A minibinder for the SH2 domain of human CSK

The target is the SH2 domain of human tyrosine-protein kinase CSK, the enzyme that restrains Src-family kinases. The site considered here is a stretch of β-strand and the loops around it, a surface with a mix of aromatic, aliphatic and charged side chains.

Target sequence: WFHGKITREQAERLLYPPETGLFLVRESTNYPGDYTLCVSCDGKVEHYRIMYHASKLSIDEEVYFENLMQLVEHYTSDADGLCTRLIKPK

The binder is a helical miniprotein of 80 residues, with this starting sequence: SFRRRILREVERELDRLGLREELSADEMASIVLRRLRRRLQRIIDEALPFADSNAKARVRRAIRRVIREEIRRRRARAAQ

All structures and changes in binding come from a computational model that assesses predicted interfaces, and none is measured. On the target, the strand residues of the site run from Val45 to Met51, and the loops include Asp42, Ile59 to Val63, and Asp78 to Cys83. Every substitution is in the binder, and each round is compared with the baseline, meaning the best design up to that point.

Round 1. Arg16His/Arg61Ser/Arg65Lys decreases predicted affinity. The substitutions replace one arginine in helix 1 and two in helix 3, and only the lysine keeps a full positive charge. Neither this variant nor the starting design can be placed reliably on the target, so no particular contact explains the result. The starting design remains the baseline.

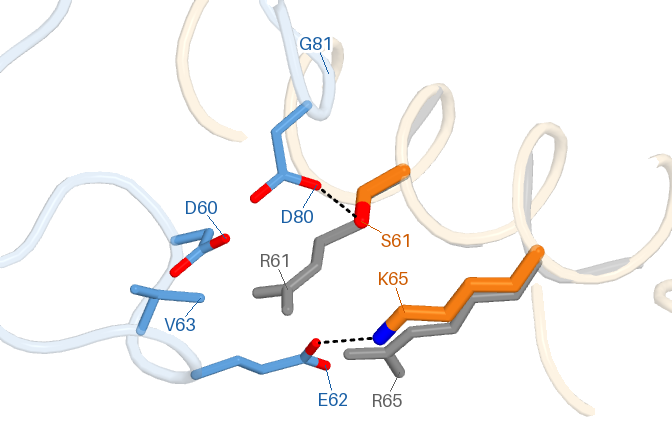
Arg61Ser and Arg65Lys near target Asp60, Glu62 and Asp80, with old side chains in gray, new ones in orange and target residues in blue. Here and below, any dashes link polar atoms that lie close in one sampled model; some don't hold up in repeat predictions, and the text doesn't count them.

Round 2. Glu21Asp/Asp45Glu leaves predicted affinity about the same. An acidic side chain in a binder loop gets shorter and one in helix 2 gets longer, with no change in charge. The binding mode is still uncertain, and neither substitution is kept.

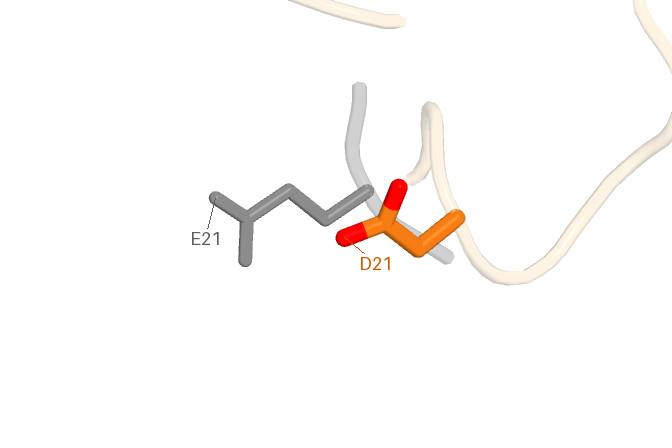
Glu21Asp, with no target residue near enough to be drawn.

Round 3. With Glu13Asn/Arg60Gly, predicted affinity is essentially unchanged. Asn13 in binder helix 1 makes no consistent contact, and Gly60 in helix 3 only grazes target Gly81. The baseline has no settled position on the target, so the arginine may have had no established interaction to lose. The pair is dropped.

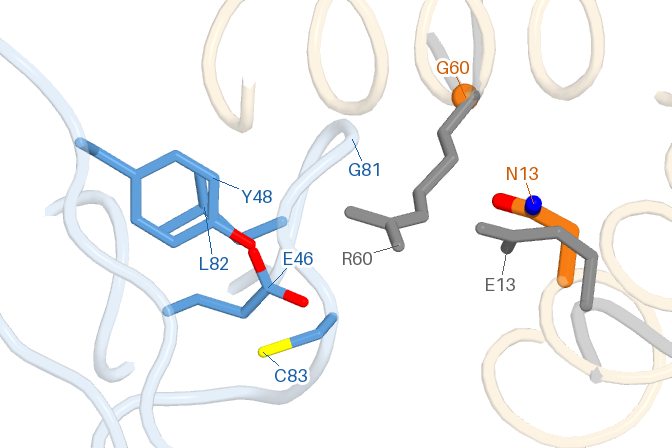
Arg60Gly and Glu13Asn, shown with target Glu46, Tyr48 and Gly81 to Cys83.

Round 4. Arg61Tyr/Arg64His/Arg65Asn brings a decrease in predicted affinity. Three arginines in helix 3 give way to largely neutral side chains, and there is no dependable model of the contacts before or after. As in round 1, binder Arg61 and Arg65 are both replaced, which suggests that positive charge is useful here, though neither round isolates a position. The baseline stands.

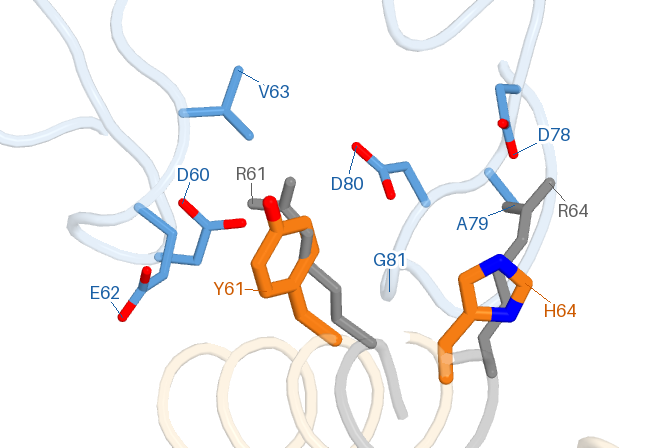
Arg61Tyr and Arg64His near target Asp60, Glu62, Asp78 and Asp80.

Round 5. Ser53Phe/Arg72Glu increases predicted affinity slightly. The binder now takes a defined position, with Phe53 in helix 3 lying against target Glu46, His47 and Tyr48. An aromatic ring can cover much more of this strand than a serine can. Glu72, further along the helix, has no regular partner on the target, so the phenylalanine is the likelier cause, although the two are not tested apart. Both enter the baseline.

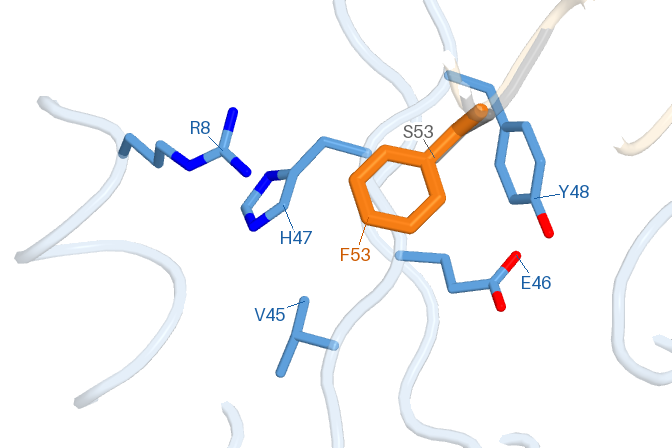
Ser53Phe beside target Arg8 and Val45 to Tyr48.

Round 6. Asn54Gln/Ala57Leu/Arg60Ile decreases predicted affinity sharply. All three positions are on the contact face of helix 3. In the baseline, Asn54 rests against target Tyr48 and Arg49 and hydrogen-bonds to the backbone of Arg49 and Ile59, while binder Ala57 fits against target Tyr48 and Gly81. Binder Arg60 forms a salt bridge with target Glu46, hydrogen-bonds to Tyr48 and the Gly81 backbone, and lies against Gly81 and Cys83. The variant has no clear binding mode and is discarded. Isoleucine cannot make arginine's polar contacts, and the larger residues at 54 and 57 may crowd a close fit.

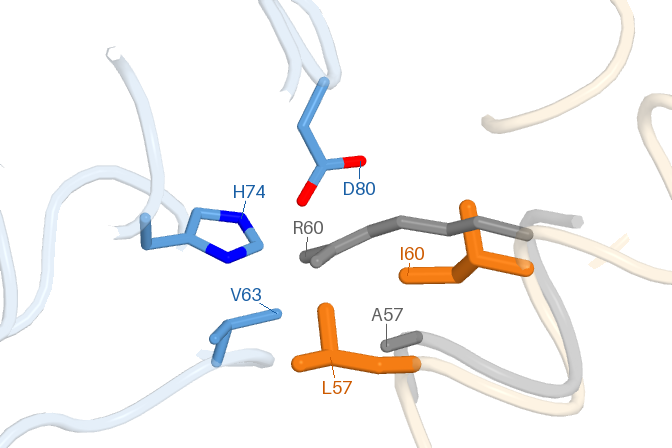
Arg60Ile and Ala57Leu, with the old binder laid onto the new pose and target Val63, His74 and Asp80 drawn.

Round 7. Under Phe53His/Asn54Ser, predicted affinity decreases. The model no longer settles on a position for the binder. Histidine offers the target strand a smaller, more polar ring, and serine is probably too short to bridge the backbone of target Arg49 and Ile59. Either change could be responsible, and neither is kept.

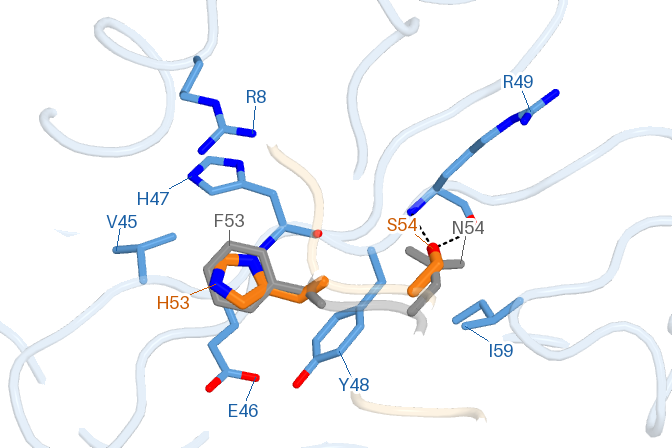
Phe53His and Asn54Ser near target Val45 to Arg49 and Ile59.

Round 8. Asn54Gln/Ala57Tyr/Arg60Ala decreases predicted affinity. The variant lacks a reliable placement and is set aside. Alanine cannot form the salt bridge to target Glu46, glutamine carries its amide one carbon further out, and tyrosine needs far more room than alanine beside target Tyr48. The loss is smaller than in round 6 despite the larger residue at binder position 57, so bulk there does not alone explain the two results.

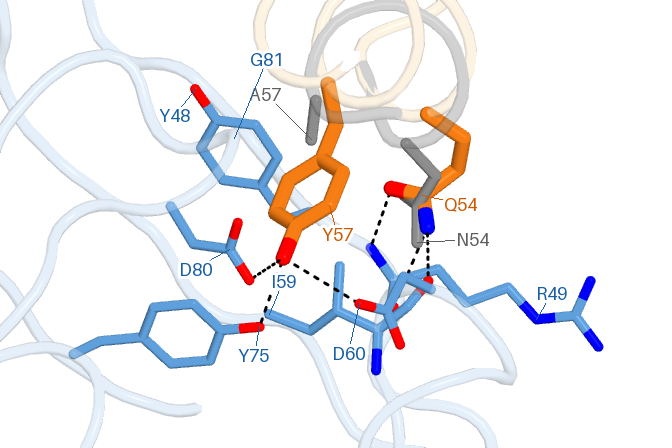
Ala57Tyr and Asn54Gln, shown with target Tyr48, Arg49, Ile59 and Gly81.

Round 9. Asn54Leu/Arg64Lys produces a large decrease in predicted affinity. Leucine is close to asparagine in size, but its side chain cannot hydrogen-bond to the target backbone. Binder Arg64 forms a salt bridge with target Asp78, which lysine could in principle preserve. That makes position 54 the stronger suspect, though the variant's contacts are too uncertain to confirm it. The baseline is unchanged.

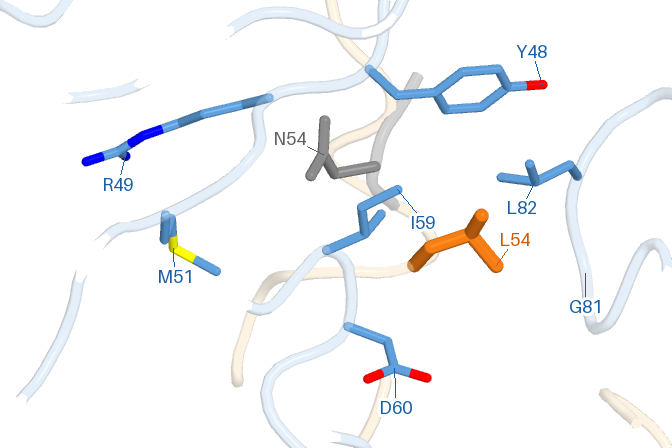
Asn54Leu among target Tyr48, Arg49, Met51 and Ile59.

Round 10. With Leu7Arg/Leu33Ile, predicted affinity decreases. These leucines, in helices 1 and 2, make no lasting contact with the target, yet replacing them leaves the binder without a defined position. The effect may pass through the packing of the binder's own helices, but the interface contacts do not explain it. The variant is not adopted.

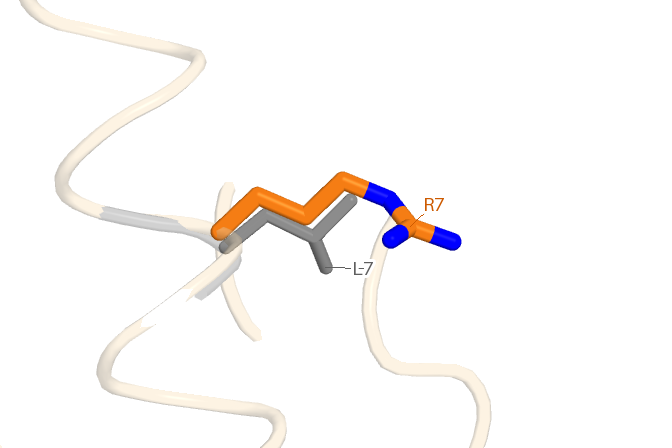
Leu7Arg, with no target residue within drawing distance.

Round 11. Leu7Arg/Ala25Pro/Leu33Ile increases predicted affinity. None of the three positions engages the target steadily, before or after. Elsewhere, binder Arg37 and Arg38 in helix 2 gain salt bridges with target Asp42, while binder Arg39 loses one with target Glu62. The only difference from round 10 is Ala25Pro, so the proline accounts for the reversal in this background. It sits near the start of helix 2, where its rigid backbone may help set the helix's orientation. All three substitutions are carried forward.

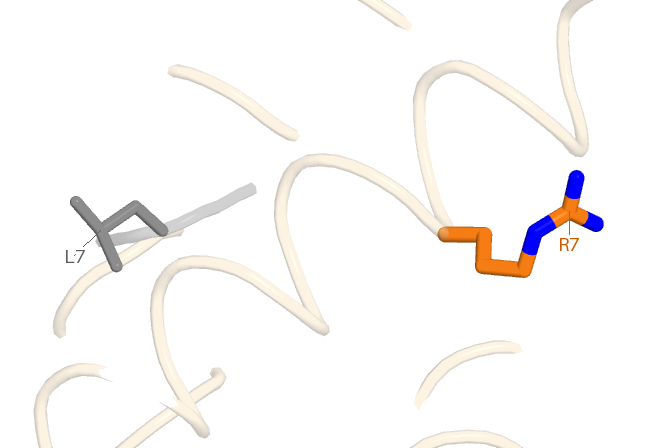
Leu7Arg, with the old binder laid onto the new pose and no target residue close enough to show.

Round 12. Arg38Asp/Arg58Asn/Arg60Trp decreases predicted affinity steeply. Binder position 38 now presents a negative charge where it paired with target Asp42. In helix 3, the long Arg58 side chain that leaned on target Asp60 is shortened, and tryptophan at binder position 60 cannot replace the salt bridge to target Glu46. No dependable binding mode remains, plausibly because the charges no longer complement each other. All three are rejected.

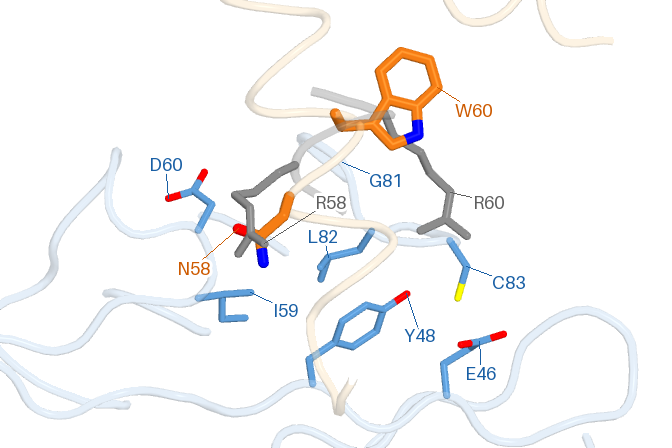
Arg60Trp and Arg58Asn near target Glu46, Tyr48, Asp60 and Gly81.

Round 13. Arg38Lys/Asn54Tyr/Ala57Asn gives a large decrease in predicted affinity. The binder's placement becomes uncertain. Lysine retains the charge facing target Asp42, so the helix 3 substitutions look more damaging: tyrosine puts a bulky ring where a small amide met the target backbone, and asparagine puts a polar group where a methyl touched target Tyr48. Their effects cannot be separated, and the baseline holds.

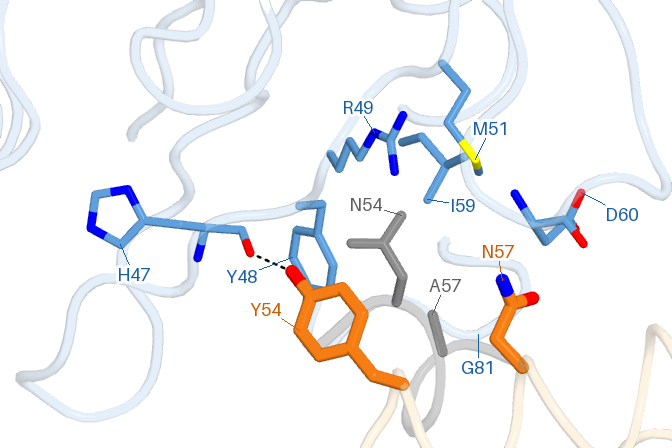
Asn54Tyr and Ala57Asn beside target His47, Tyr48, Arg49 and Ile59.

Round 14. With Asn54Gln/Arg60Tyr/Arg61Tyr, predicted affinity decreases greatly. In the baseline, binder Arg61 forms salt bridges with target Asp60, Glu62 and Asp80, linking the acidic loops, while binder Arg60 pairs with target Glu46. Neutral tyrosines can do neither job, and glutamine may again misplace the amide at position 54. The variant has no well-defined interface and is dropped.

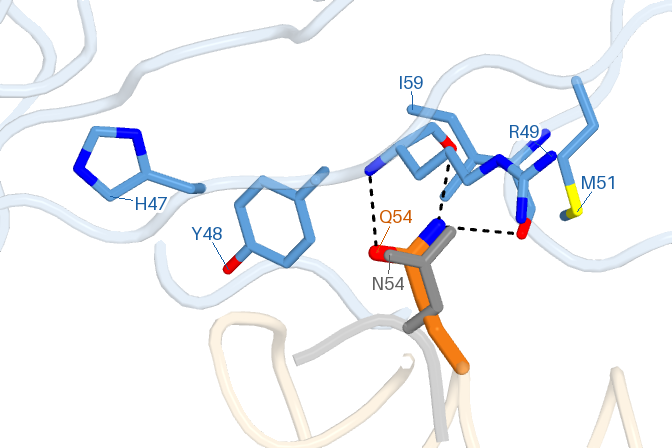
Asn54Gln, shown with target His47 to Arg49, Met51 and Ile59.

Round 15. Met28Phe/Leu36Asn/Ala47Gly brings an increase in predicted affinity. All three positions are in helix 2, and neither the old nor the new residues hold a contact with the target. At the interface, binder Arg60 now also lies against target Leu82. A small adjustment between the binder's helices could seat helix 3 better, but the contacts explain little and single out no substitution. The set joins the baseline.

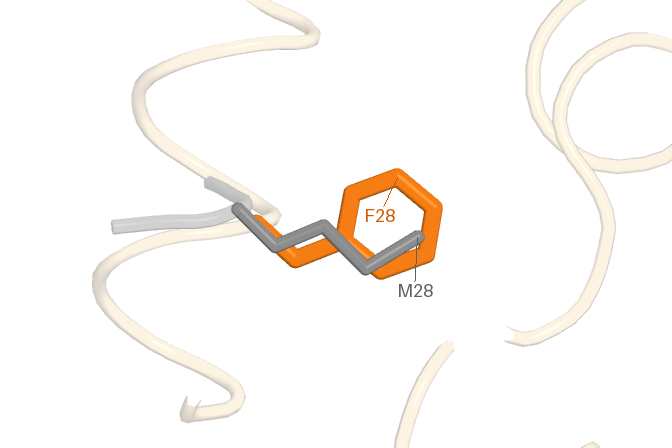
Met28Phe, with no target residue near enough to appear.

Round 16. Phe28Met/Leu48Pro/Glu69Arg decreases predicted affinity sharply. These positions, in helix 2, the following loop and helix 3, have no steady target partners in either design, yet the interface rearranges. Binder Arg37 and Arg38 lose their salt bridges to target Asp42, and binder Arg61 no longer rests against target Asp60. In helix 1, Arg12 now pairs with target Asp42, and Arg16 touches target Cys83 and hydrogen-bonds to its backbone. The new contacts apparently do not compensate. The loop proline may redirect the helices, though the return to methionine or the charge reversal could also contribute. None is kept.

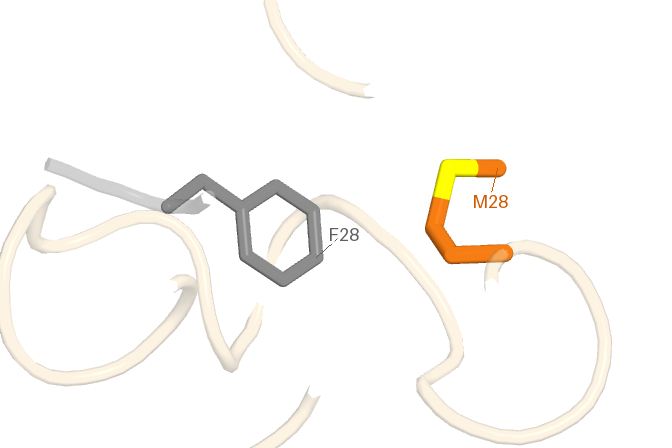
Phe28Met, with the old binder laid onto the new pose and no target residue in drawing range.

Round 17. Arg37Ile/Phe53Lys/Arg60Ile causes a large decrease in predicted affinity. It removes a salt bridge to target Asp42, the ring covering target Glu46 to Tyr48, and the arginine that ties Glu46 and Tyr48 to the target's Gly81 to Cys83 loop. The binder can no longer be placed with confidence, and the loss cannot be assigned to any one substitution. The baseline is retained.

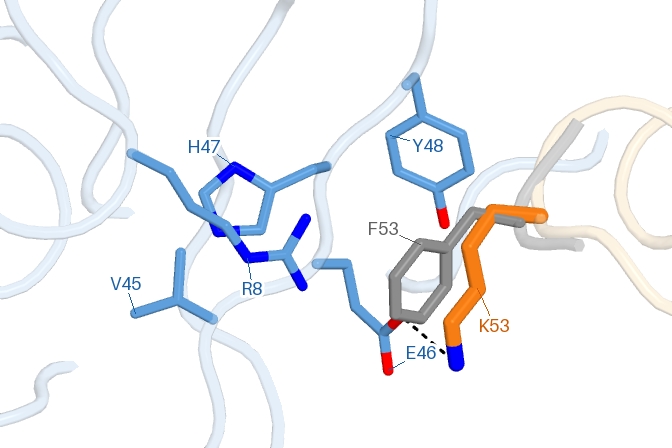
Phe53Lys beside target Arg8 and Val45 to Tyr48.

The best design is the one from round 15, which carries Leu7Arg/Ala25Pro/Met28Phe/Leu33Ile/Leu36Asn/Ala47Gly/Ser53Phe/Arg72Glu. Its predicted affinity is far higher than that of the starting design, and its interface is modelled with moderate confidence.

Final sequence: SFRRRIRREVERELDRLGLREELSPDEFASIVIRRNRRRLQRIIDEGLPFADFNAKARVRRAIRRVIREEIERRRARAAQ

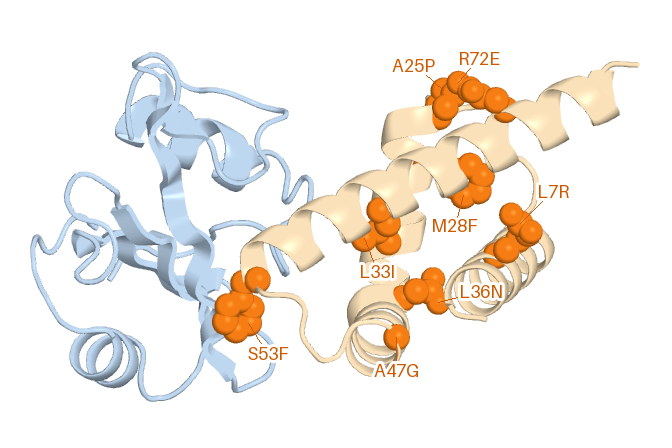
The whole final complex, with the target in pale blue, the binder in pale orange and side chains that differ from the start as orange spheres.

The predictions favor a binder that lays helix 3 against the target strand around Tyr48. They point to an aromatic, nonpolar ring at binder position 53, a short amide at 54 to reach the backbone of target Arg49 and Ile59, and a small side chain at 57. Around this patch they favor arginines facing the target's acidic residues. Binder Arg60 pairs with target Glu46 and reaches the Gly81 loop, while binder Arg58, Arg61, Arg64 and Arg65 meet the loops bearing target Asp60, Glu62, Asp78 and Asp80. From helix 2, Arg37 and Arg38 pair with target Asp42.

The predictions disfavor making those arginines neutral or acidic, putting a polar residue at 53, changing the length or chemistry of Asn54, and enlarging Ala57. These preferences are inferred from grouped substitutions and modelled contacts. Positions away from the interface can move predicted affinity in either direction, with proline at 25 the best-supported gain, so substitutions there should be judged by whether helices 2 and 3 keep their modelled contacts.